Researcher: The target is a DUF3251 domain-containing protein from Erwinia, possibly a single domain of it: MLKSQIGDMRLSLSHIESEANGTRAILHFRAAGENTLPAFTARIEWGEMDPTTGKPLQADSQSQAISVADSLLPRSEVTVPLRLSNIAPEQLGYLRVHDVVPQTASPPAATP

The starting nanobody is: QVQLQESGGGLVQAGGSLRLSCVASGRISGILRAVWFRQAPGKERKFVAAIKGSRTYYAESVKGRFTISRDNAKNTVHLQMNSLKPEDTAVYYCHSQIGYVEPGYWGKGTQVTVSS

The predicted pose of the binder on its target:
């Protein structure tokens, strides 16, 4: 369960496949409640998990921004195709989503 | 909601064997990674054994005596403990990761006591 300012969502990752410089996958978002969630941006963080501690290998974590342009209706899903650089599918230990921000507001002016 | 339940602990004489089980229940399609930890009174929780995919990992102190295995059909992880020693006395905890985007889950622990 992902808790965010736009509402709670259930996440899953599917179609995890090797590619030349990393891993392709599909990230699924499903609304957890009865409300429609607006379009949003977020950041994902991914990396290896230390098999002996259950903690992320901190030195190897990477992040990227993602955008979900469609509203998320109750009992439906939206998907985001991902390209995760510099990690093989068998190395992938975790993927976390954070910094969820609705897209319906005007974006802040770019800072110089 | 995922729940983990350990079982198989108890009192055993040195040189004996025990088999621990960790059963995952709830909305799961399998166990991605599982780890056994142990904690003796007044000490830090320490790694014992881990399984991810077909690979297994062991603390040096248990290598050759303990075997971790997984039964994906039953969402269960086992720890076979042979040639037990008094220093193996601890509460044994299961930690399982069910999916890439979920945090791992902890069991409540099972006591193993090895008498000399």
């Amino acid at each position: 369960m992902l808790k965010s300012q736009i509402g709670d969502m259930r996440l899953s990752l599917s179609h995890i496949e090797s590619e030349a410089n990393g891993t392709r996958a599909i990230l699924h978002f499903r609304a957890a409640g009865e409300n429609t969630l607006p379009a949003f941006t977020a950041r994902i963080e991914w990396g290896e998990m230390d098999p002996t501690t259950g903690k992320p290998l901190q030195a190897d974590s990477q992040s990227q921004a993602i955008s979900v342009a469609d509203s998320l209706l109750p009992r439906s899903e939206v998907t985001v195709p991902l390209r995760l650089s510099n990690i093989a599918p068998e190395q992938l230990g975790y993927l976390r989503v954070h910094d969820v921000v609705p897209q319906t507001a005007s974006p802040p002016a770019a800072t110089p | 909601q995922v729940q983990l339940q350990e079982s198989g602990g108890g009192l055993v004489q040195a040189g004996g064997s025990l088999r621990l089980s960790c059963v995952a229940s709830g909305r799961i399609s399998g166990i991605l990674r599982a780890v056994w930890f142990r904690q003796a009174p007044g000490k830090e929780r320490k790694f014992v054994a881990a399984i991810k995919g077909s690979r297994t990992y062991y603390a040096e102190s248990v290598k050759g005596r303990f075997t971790i295995s997984r039964d994906n059909a039953k969402n269960t992880v086992h720890l076979q403990m042979n040639s037990l020693k008094p220093e193996d006395t601890a509460v044994y905890y299961c930690h399982s990761q069910i999916g890439y985007v979920e945090p791992g889950y902890w069991g409540k622990g099972t006591q193993v006591t090895v008498s000399s």

Modeller: Every structure and outcome here is a computed prediction, with no binding measurements behind it.

Researcher: Numbering sequentially along each chain, what does R27N in the binder's CDR1 do?

Modeller: Predicted affinity is about the same, so the starting design stays. Neither arginine nor asparagine makes a lasting contact with the target here, which probably explains why losing the charge matters little.

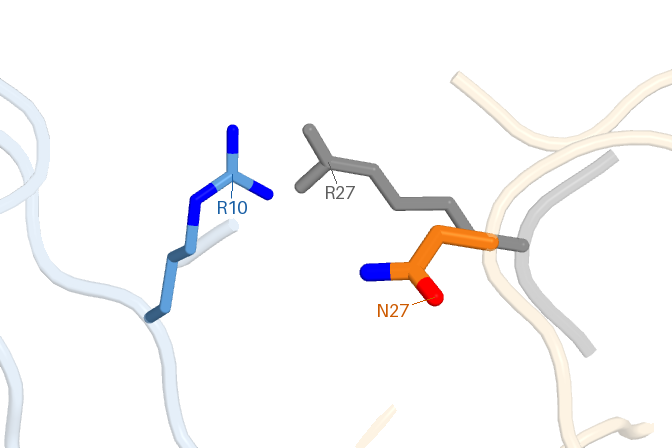
R27N near target R10, with the old side chain in gray, the new one in orange and the target in blue. In every panel, a dashed line is a polar contact in that particular model; the text goes by what most predictions agree on, which may be fewer bonds.

Researcher: What about Y57M in CDR2?

Modeller: It is expected to bind about as well and is not kept. The tyrosine rests against target P51, and so does the methionine. A flexible, nonpolar chain can apparently stand in for the aromatic ring against this proline.

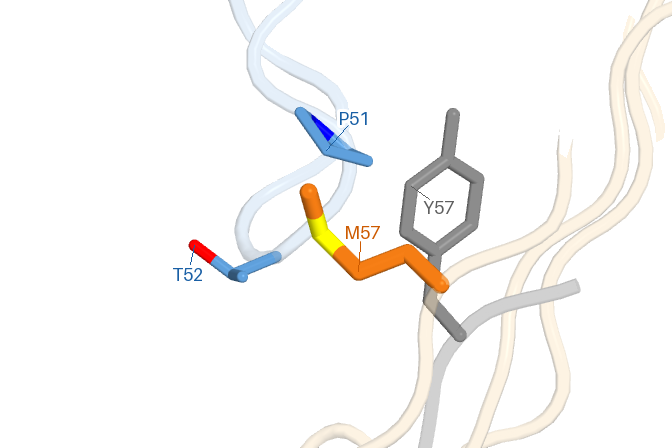
Y57M beside target P51 and T52.

Researcher: How does a design with R33G, Y57H and Q97M fare, with an edit in each CDR?

Modeller: It is predicted to destabilize the complex greatly, and the edits are dropped. In the starting design, binder R33 lies against target M49, binder Y57 meets target P51, and binder Q97 hydrogen bonds to the backbone of target G93. The variant cannot be placed reliably. Glycine removes a packing surface and methionine lacks glutamine's amide, but no single edit can be blamed.

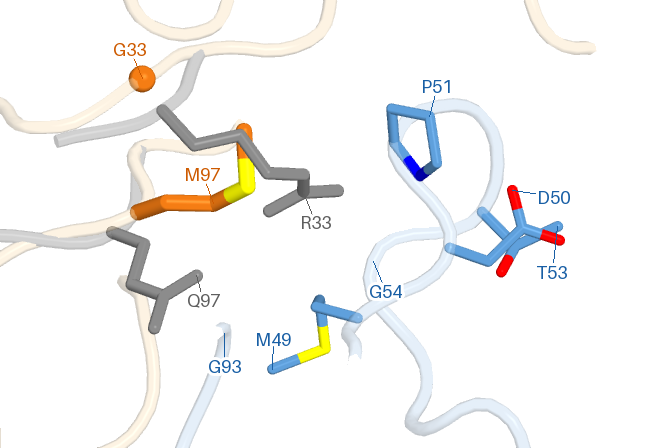
Q97M and R33G laid onto the earlier design's pose, near target M49, P51 and G93.

Researcher: And Y100M alone, in CDR3?

Modeller: Predicted affinity is lower, so tyrosine stays. It nestles among target L13, I16, L92 and G93, while its backbone hydrogen bonds to that of target L95. With methionine, the pose becomes uncertain. This hydrophobic patch may need a broad, rigid ring, which could also hold the backbone in position.

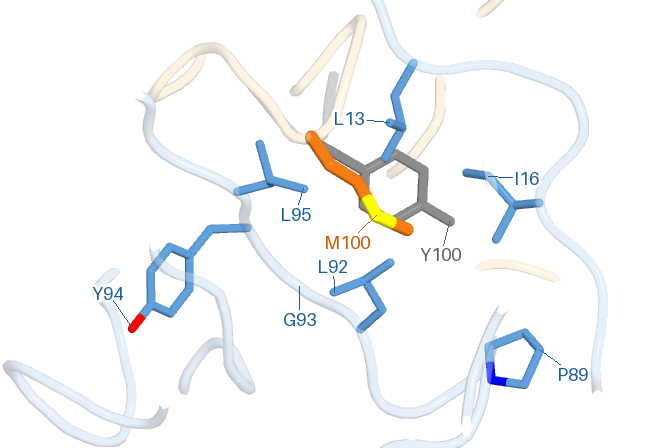
Y100M among target L13, I16, L92, G93 and L95.

Researcher: What happens with K52N and Y57D in CDR2, together with Y100G?

Modeller: This is expected to be a much weaker binder and is set aside. Beforehand, binder K52 hydrogen bonds to the backbone of target E90, and the two tyrosines cover target P51 and the hydrophobic patch. Afterwards there is no dependable pose. Shortening the lysine, putting a charge beside the proline and removing the ring at 100 could each contribute.

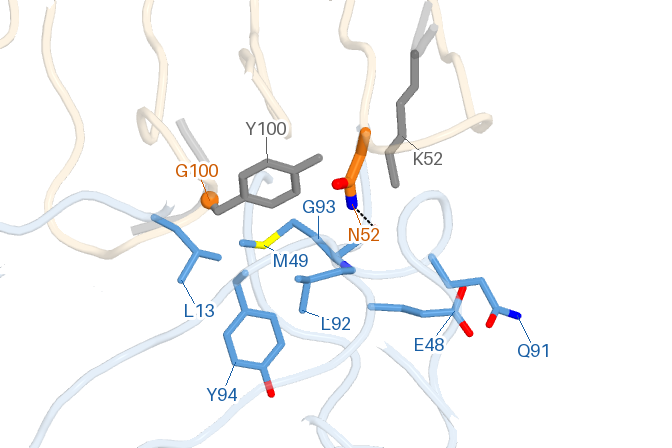
Y100G and K52N, with target L13, E48, M49, L92 and G93.

Researcher: What about R33L in CDR1, G53R in CDR2 and E102D in CDR3?

Modeller: Together they are predicted to improve binding, and this becomes the best design so far. Leucine at 33 keeps the contact with target M49 and adds target P51, a nonpolar match for both. Where glycine at 53 has no steady contact, arginine lies against target E90 and hydrogen bonds to the backbone of target P89, E90 and L92. Its guanidinium group is well suited to backbone carbonyls. Binder D102 only grazes target R96, where the glutamate has no lasting contact.

Elsewhere, binder A50 gains contact with target P51 and binder Q97 with target M49, while binder K52 loses its bond to target E90. The contacts suggest that positions 33 and 53 matter most, but the edits are not separated.

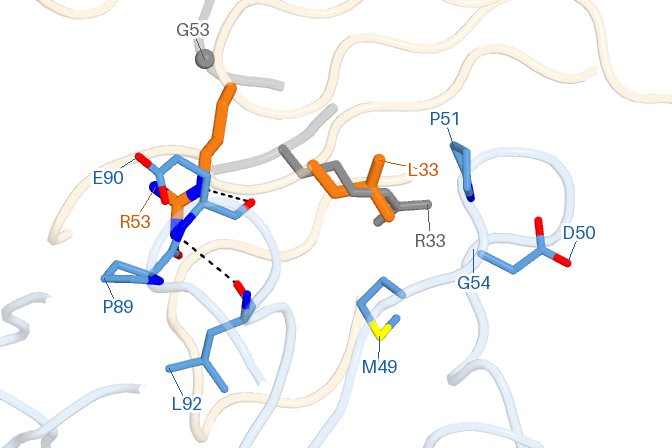
R33L and G53R, with target M49, P51, P89, E90 and L92.

Researcher: On that design, what do A50Y in CDR2 and H95R and Y100K in CDR3 do?

Modeller: They are predicted to impair binding severely, and none is kept. In the best design so far, binder A50 touches target P51, and binder H95 sits against target G54 and hydrogen bonds to its backbone. The variant's placement is unclear. Larger residues may crowd that target loop, and lysine at 100 would bring a charge to the hydrophobic patch.

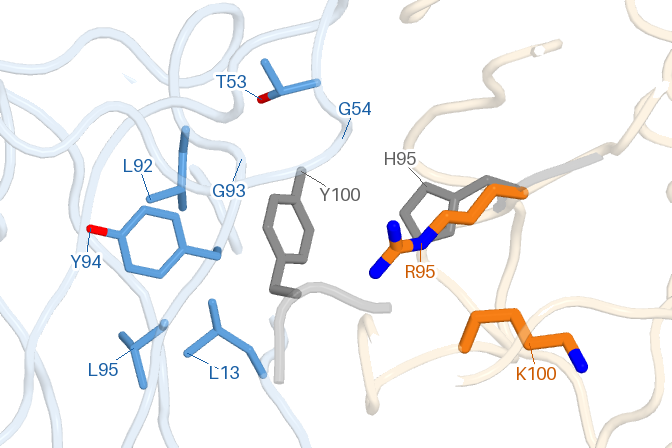
Y100K and H95R laid onto the earlier design's pose, near target L13, T53, G54 and L92.

Researcher: And G104P in CDR3?

Modeller: Predicted affinity is much higher, making this the best design so far. Glycine has no steady contact, whereas proline settles against target M49. Binder K52 also gains contact with target P51, while binder Y100 loses its contact with target G93. Proline offers a small nonpolar surface and restricts the backbone, so it may hold CDR3 in a shape that suits the target.

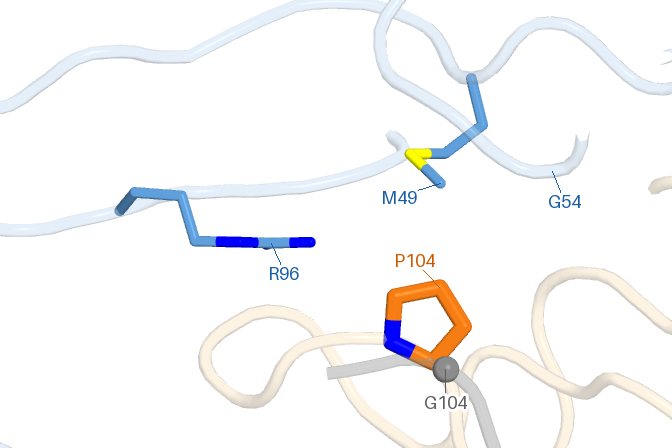
G104P near target M49, G54 and R96.

Researcher: What does A34S in CDR1 do?

Modeller: It is predicted to stabilize the complex and is carried forward. Neither residue has a steady contact with the target, so direct contacts do not explain the gain. Binder H95 regains its contact and hydrogen bond with target G54, which seem to come and go between predictions, and binder P104 eases away from target M49. The serine may subtly reposition its neighbours.

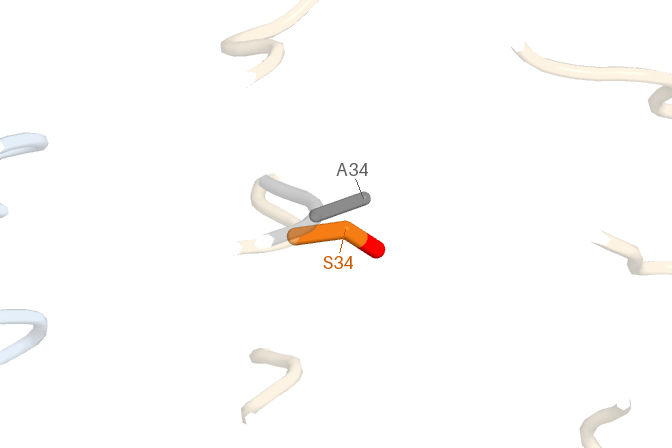
A34S, with no target residue close enough to be drawn.

Researcher: How about G99R, V101L and P104V, all in CDR3?

Modeller: A far weaker binder is expected, so the best design so far is unchanged. There, binder G99 skims target G93, binder V101 rests on target L11, and binder P104 lightly brushes target M49, G54 and R96. No reliable pose emerges after the edits. Added bulk on either side of binder Y100, or loss of the proline's constraint, might disturb the loop.

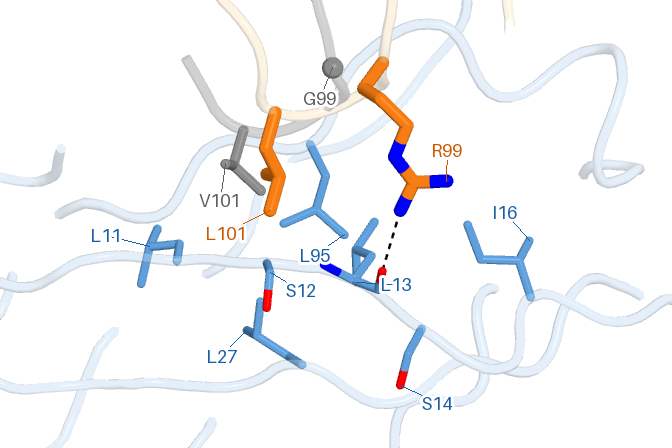
V101L and G99R, with target L11, L13, I16, L27 and L95.

Researcher: What about K52R in CDR2?

Modeller: Predicted affinity hardly changes, and lysine stays. By now the lysine forms a salt bridge with target E48, hydrogen bonds to the backbone of target M49 and leans on target P51. Arginine keeps the latter two interactions without the salt bridge, suggesting that a long hydrogen bond donor matters more than that particular charge pair.

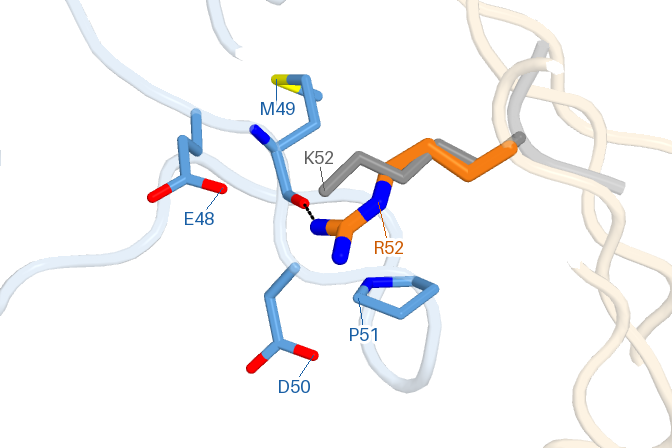
K52R beside target E48, M49, D50 and P51.

Researcher: And Y57I in CDR2?

Modeller: This edit is predicted to destabilize the complex strongly and is dropped. Isoleucine scarcely reaches target P51, which the tyrosine covers. Binder K52 loses its interactions with target E48, M49 and P51 and bonds to the backbone of target E90 instead. The binder's framework residues F37 and F47 gain contacts with target T52 and P51, respectively. The shorter, branched side chain may let the target loop settle less favorably.

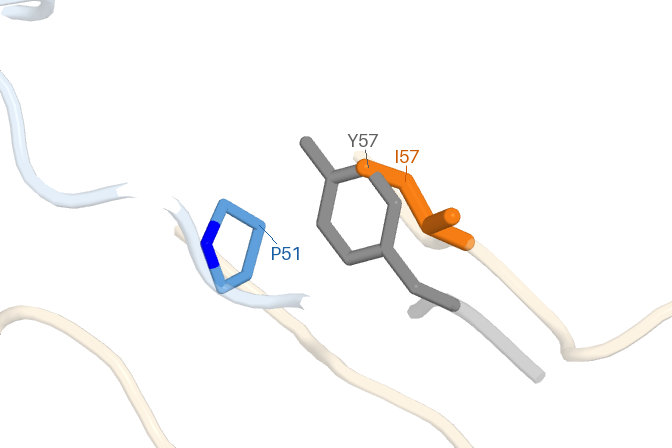
Y57I beside target P51.

Researcher: What comes of combining R53P, Y57H and Y100G?

Modeller: Predicted affinity falls sharply, and the edits are not kept. The variant has no trustworthy pose. Proline cannot supply the arginine's hydrogen bonds to target P89, E90 and L92, histidine offers target P51 a smaller ring, and glycine has no side chain for target L13, I16 and L92. Any of these losses could matter.

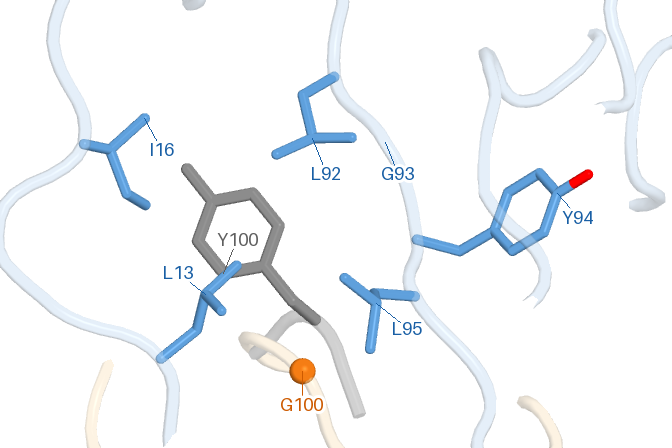
Y100G laid onto the earlier design's pose, near target L13, I16, L92 and L95.

Researcher: And A50L with Y100I and P104Y?

Modeller: The combination is predicted to impair binding greatly and is discarded. How it would sit on the target is uncertain. It enlarges the small residues facing target P51 and M49 and replaces the ring at the hydrophobic patch with a branched chain. All three new residues offer nonpolar surface, so shape may be the problem, though their effects cannot be told apart.

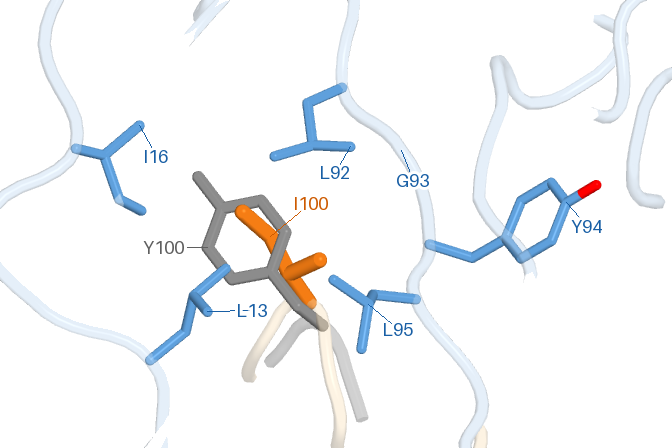
Y100I among target L13, I16, L92 and L95.

Researcher: What does Y57L do by itself?

Modeller: It is expected to give a much weaker binder, so tyrosine remains. Leucine only grazes target P51 and T52. Binder V35 and F47 gain contact with target P51, and binder F37 with target T52, but binder A50 loses target P51 and binder K52 loses its bonds to target E48 and M49. Both branched replacements seem to cover the proline poorly. Unbranched methionine keeps that contact, although in the starting design, so the comparison is imperfect.

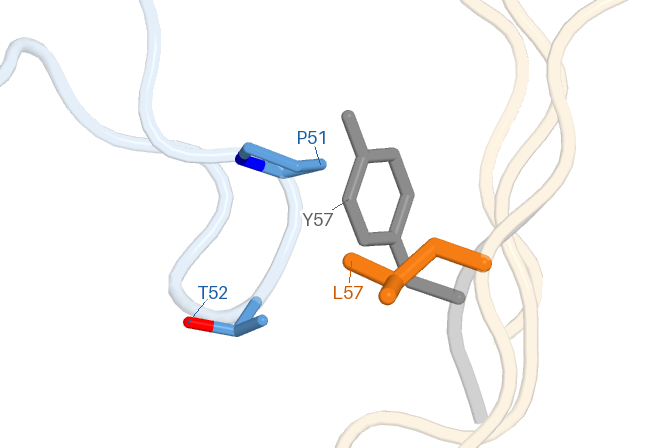
Y57L beside target P51 and T52.

Researcher: What about P104W in CDR3?

Modeller: Predicted affinity is far lower, and proline stays. Tryptophan presses against target M49 and G54, which the proline only brushes. Binder Q97 gains a hydrogen bond to the backbone of target G93, and binder V101 a contact with target L95, but binder K52 loses its hold on target E48, M49 and P51. The added packing apparently cannot make up for a shifted interface or a less constrained CDR3.

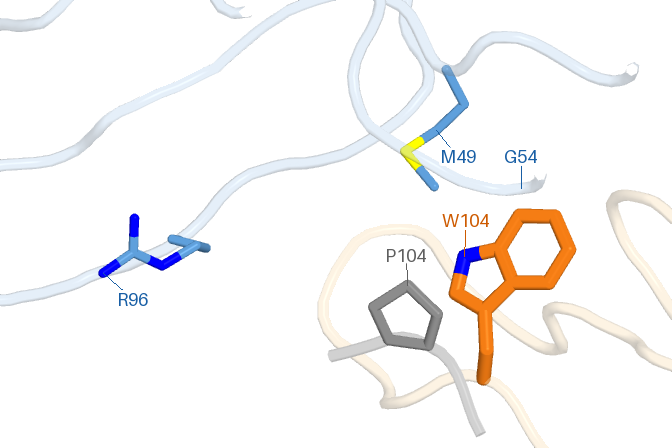
P104W near target M49, G54 and R96.

Researcher: Which design is best overall?

Modeller: The one carrying R33L, A34S, G53R, E102D and G104P. It is expected to be a much stronger binder than the start, and its interface is predicted with confidence. Its sequence is: QVQLQESGGGLVQAGGSLRLSCVASGRISGILLSVWFRQAPGKERKFVAAIKRSRTYYAESVKGRFTISRDNAKNTVHLQMNSLKPEDTAVYYCHSQIGYVDPPYWGKGTQVTVSS

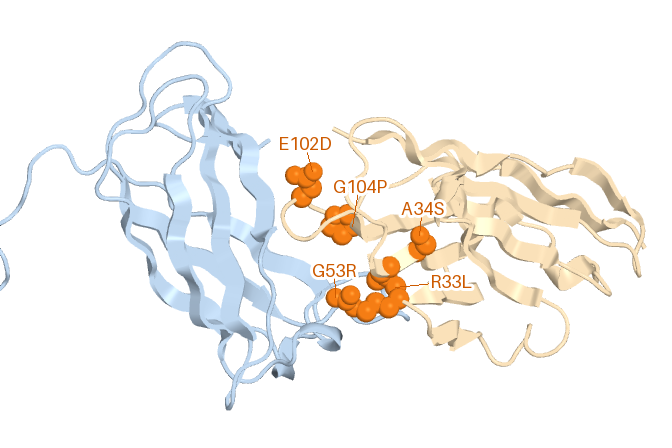
The whole final complex, with the target in pale blue, the binder in pale orange and the side chains that differ from the start as orange spheres.

Researcher: What does this target want from a binder?

Modeller: The predictions favor engaging three areas. At the hydrophobic patch of target L13, I16 and L92, they favor tyrosine at binder position 100, its backbone bonded to target L95 and R96. Alongside it, binder V101 covers target L11 and binder Q97 hydrogen bonds to target R96.

Around the target loop from E48 to G54, they favor closely fitted nonpolar surfaces: binder L33, A50 and Y57 surround target P51, while binder F47 and F37 meet target T52 and T53. Lysine or arginine at binder position 52 and histidine at 95 bond to that loop's backbone. At the third area, the backbone of target P89, E90 and L92, binder R53 supplies hydrogen bonds, though its benefit, like that of binder L33, is seen only in combination.

The predictions also favor proline at binder position 104 and serine at 34, probably for their effect on the binder's shape. They disfavor replacing binder Y100, putting leucine or isoleucine at 57, and putting a bulky residue at 104, even when it touches more of the target.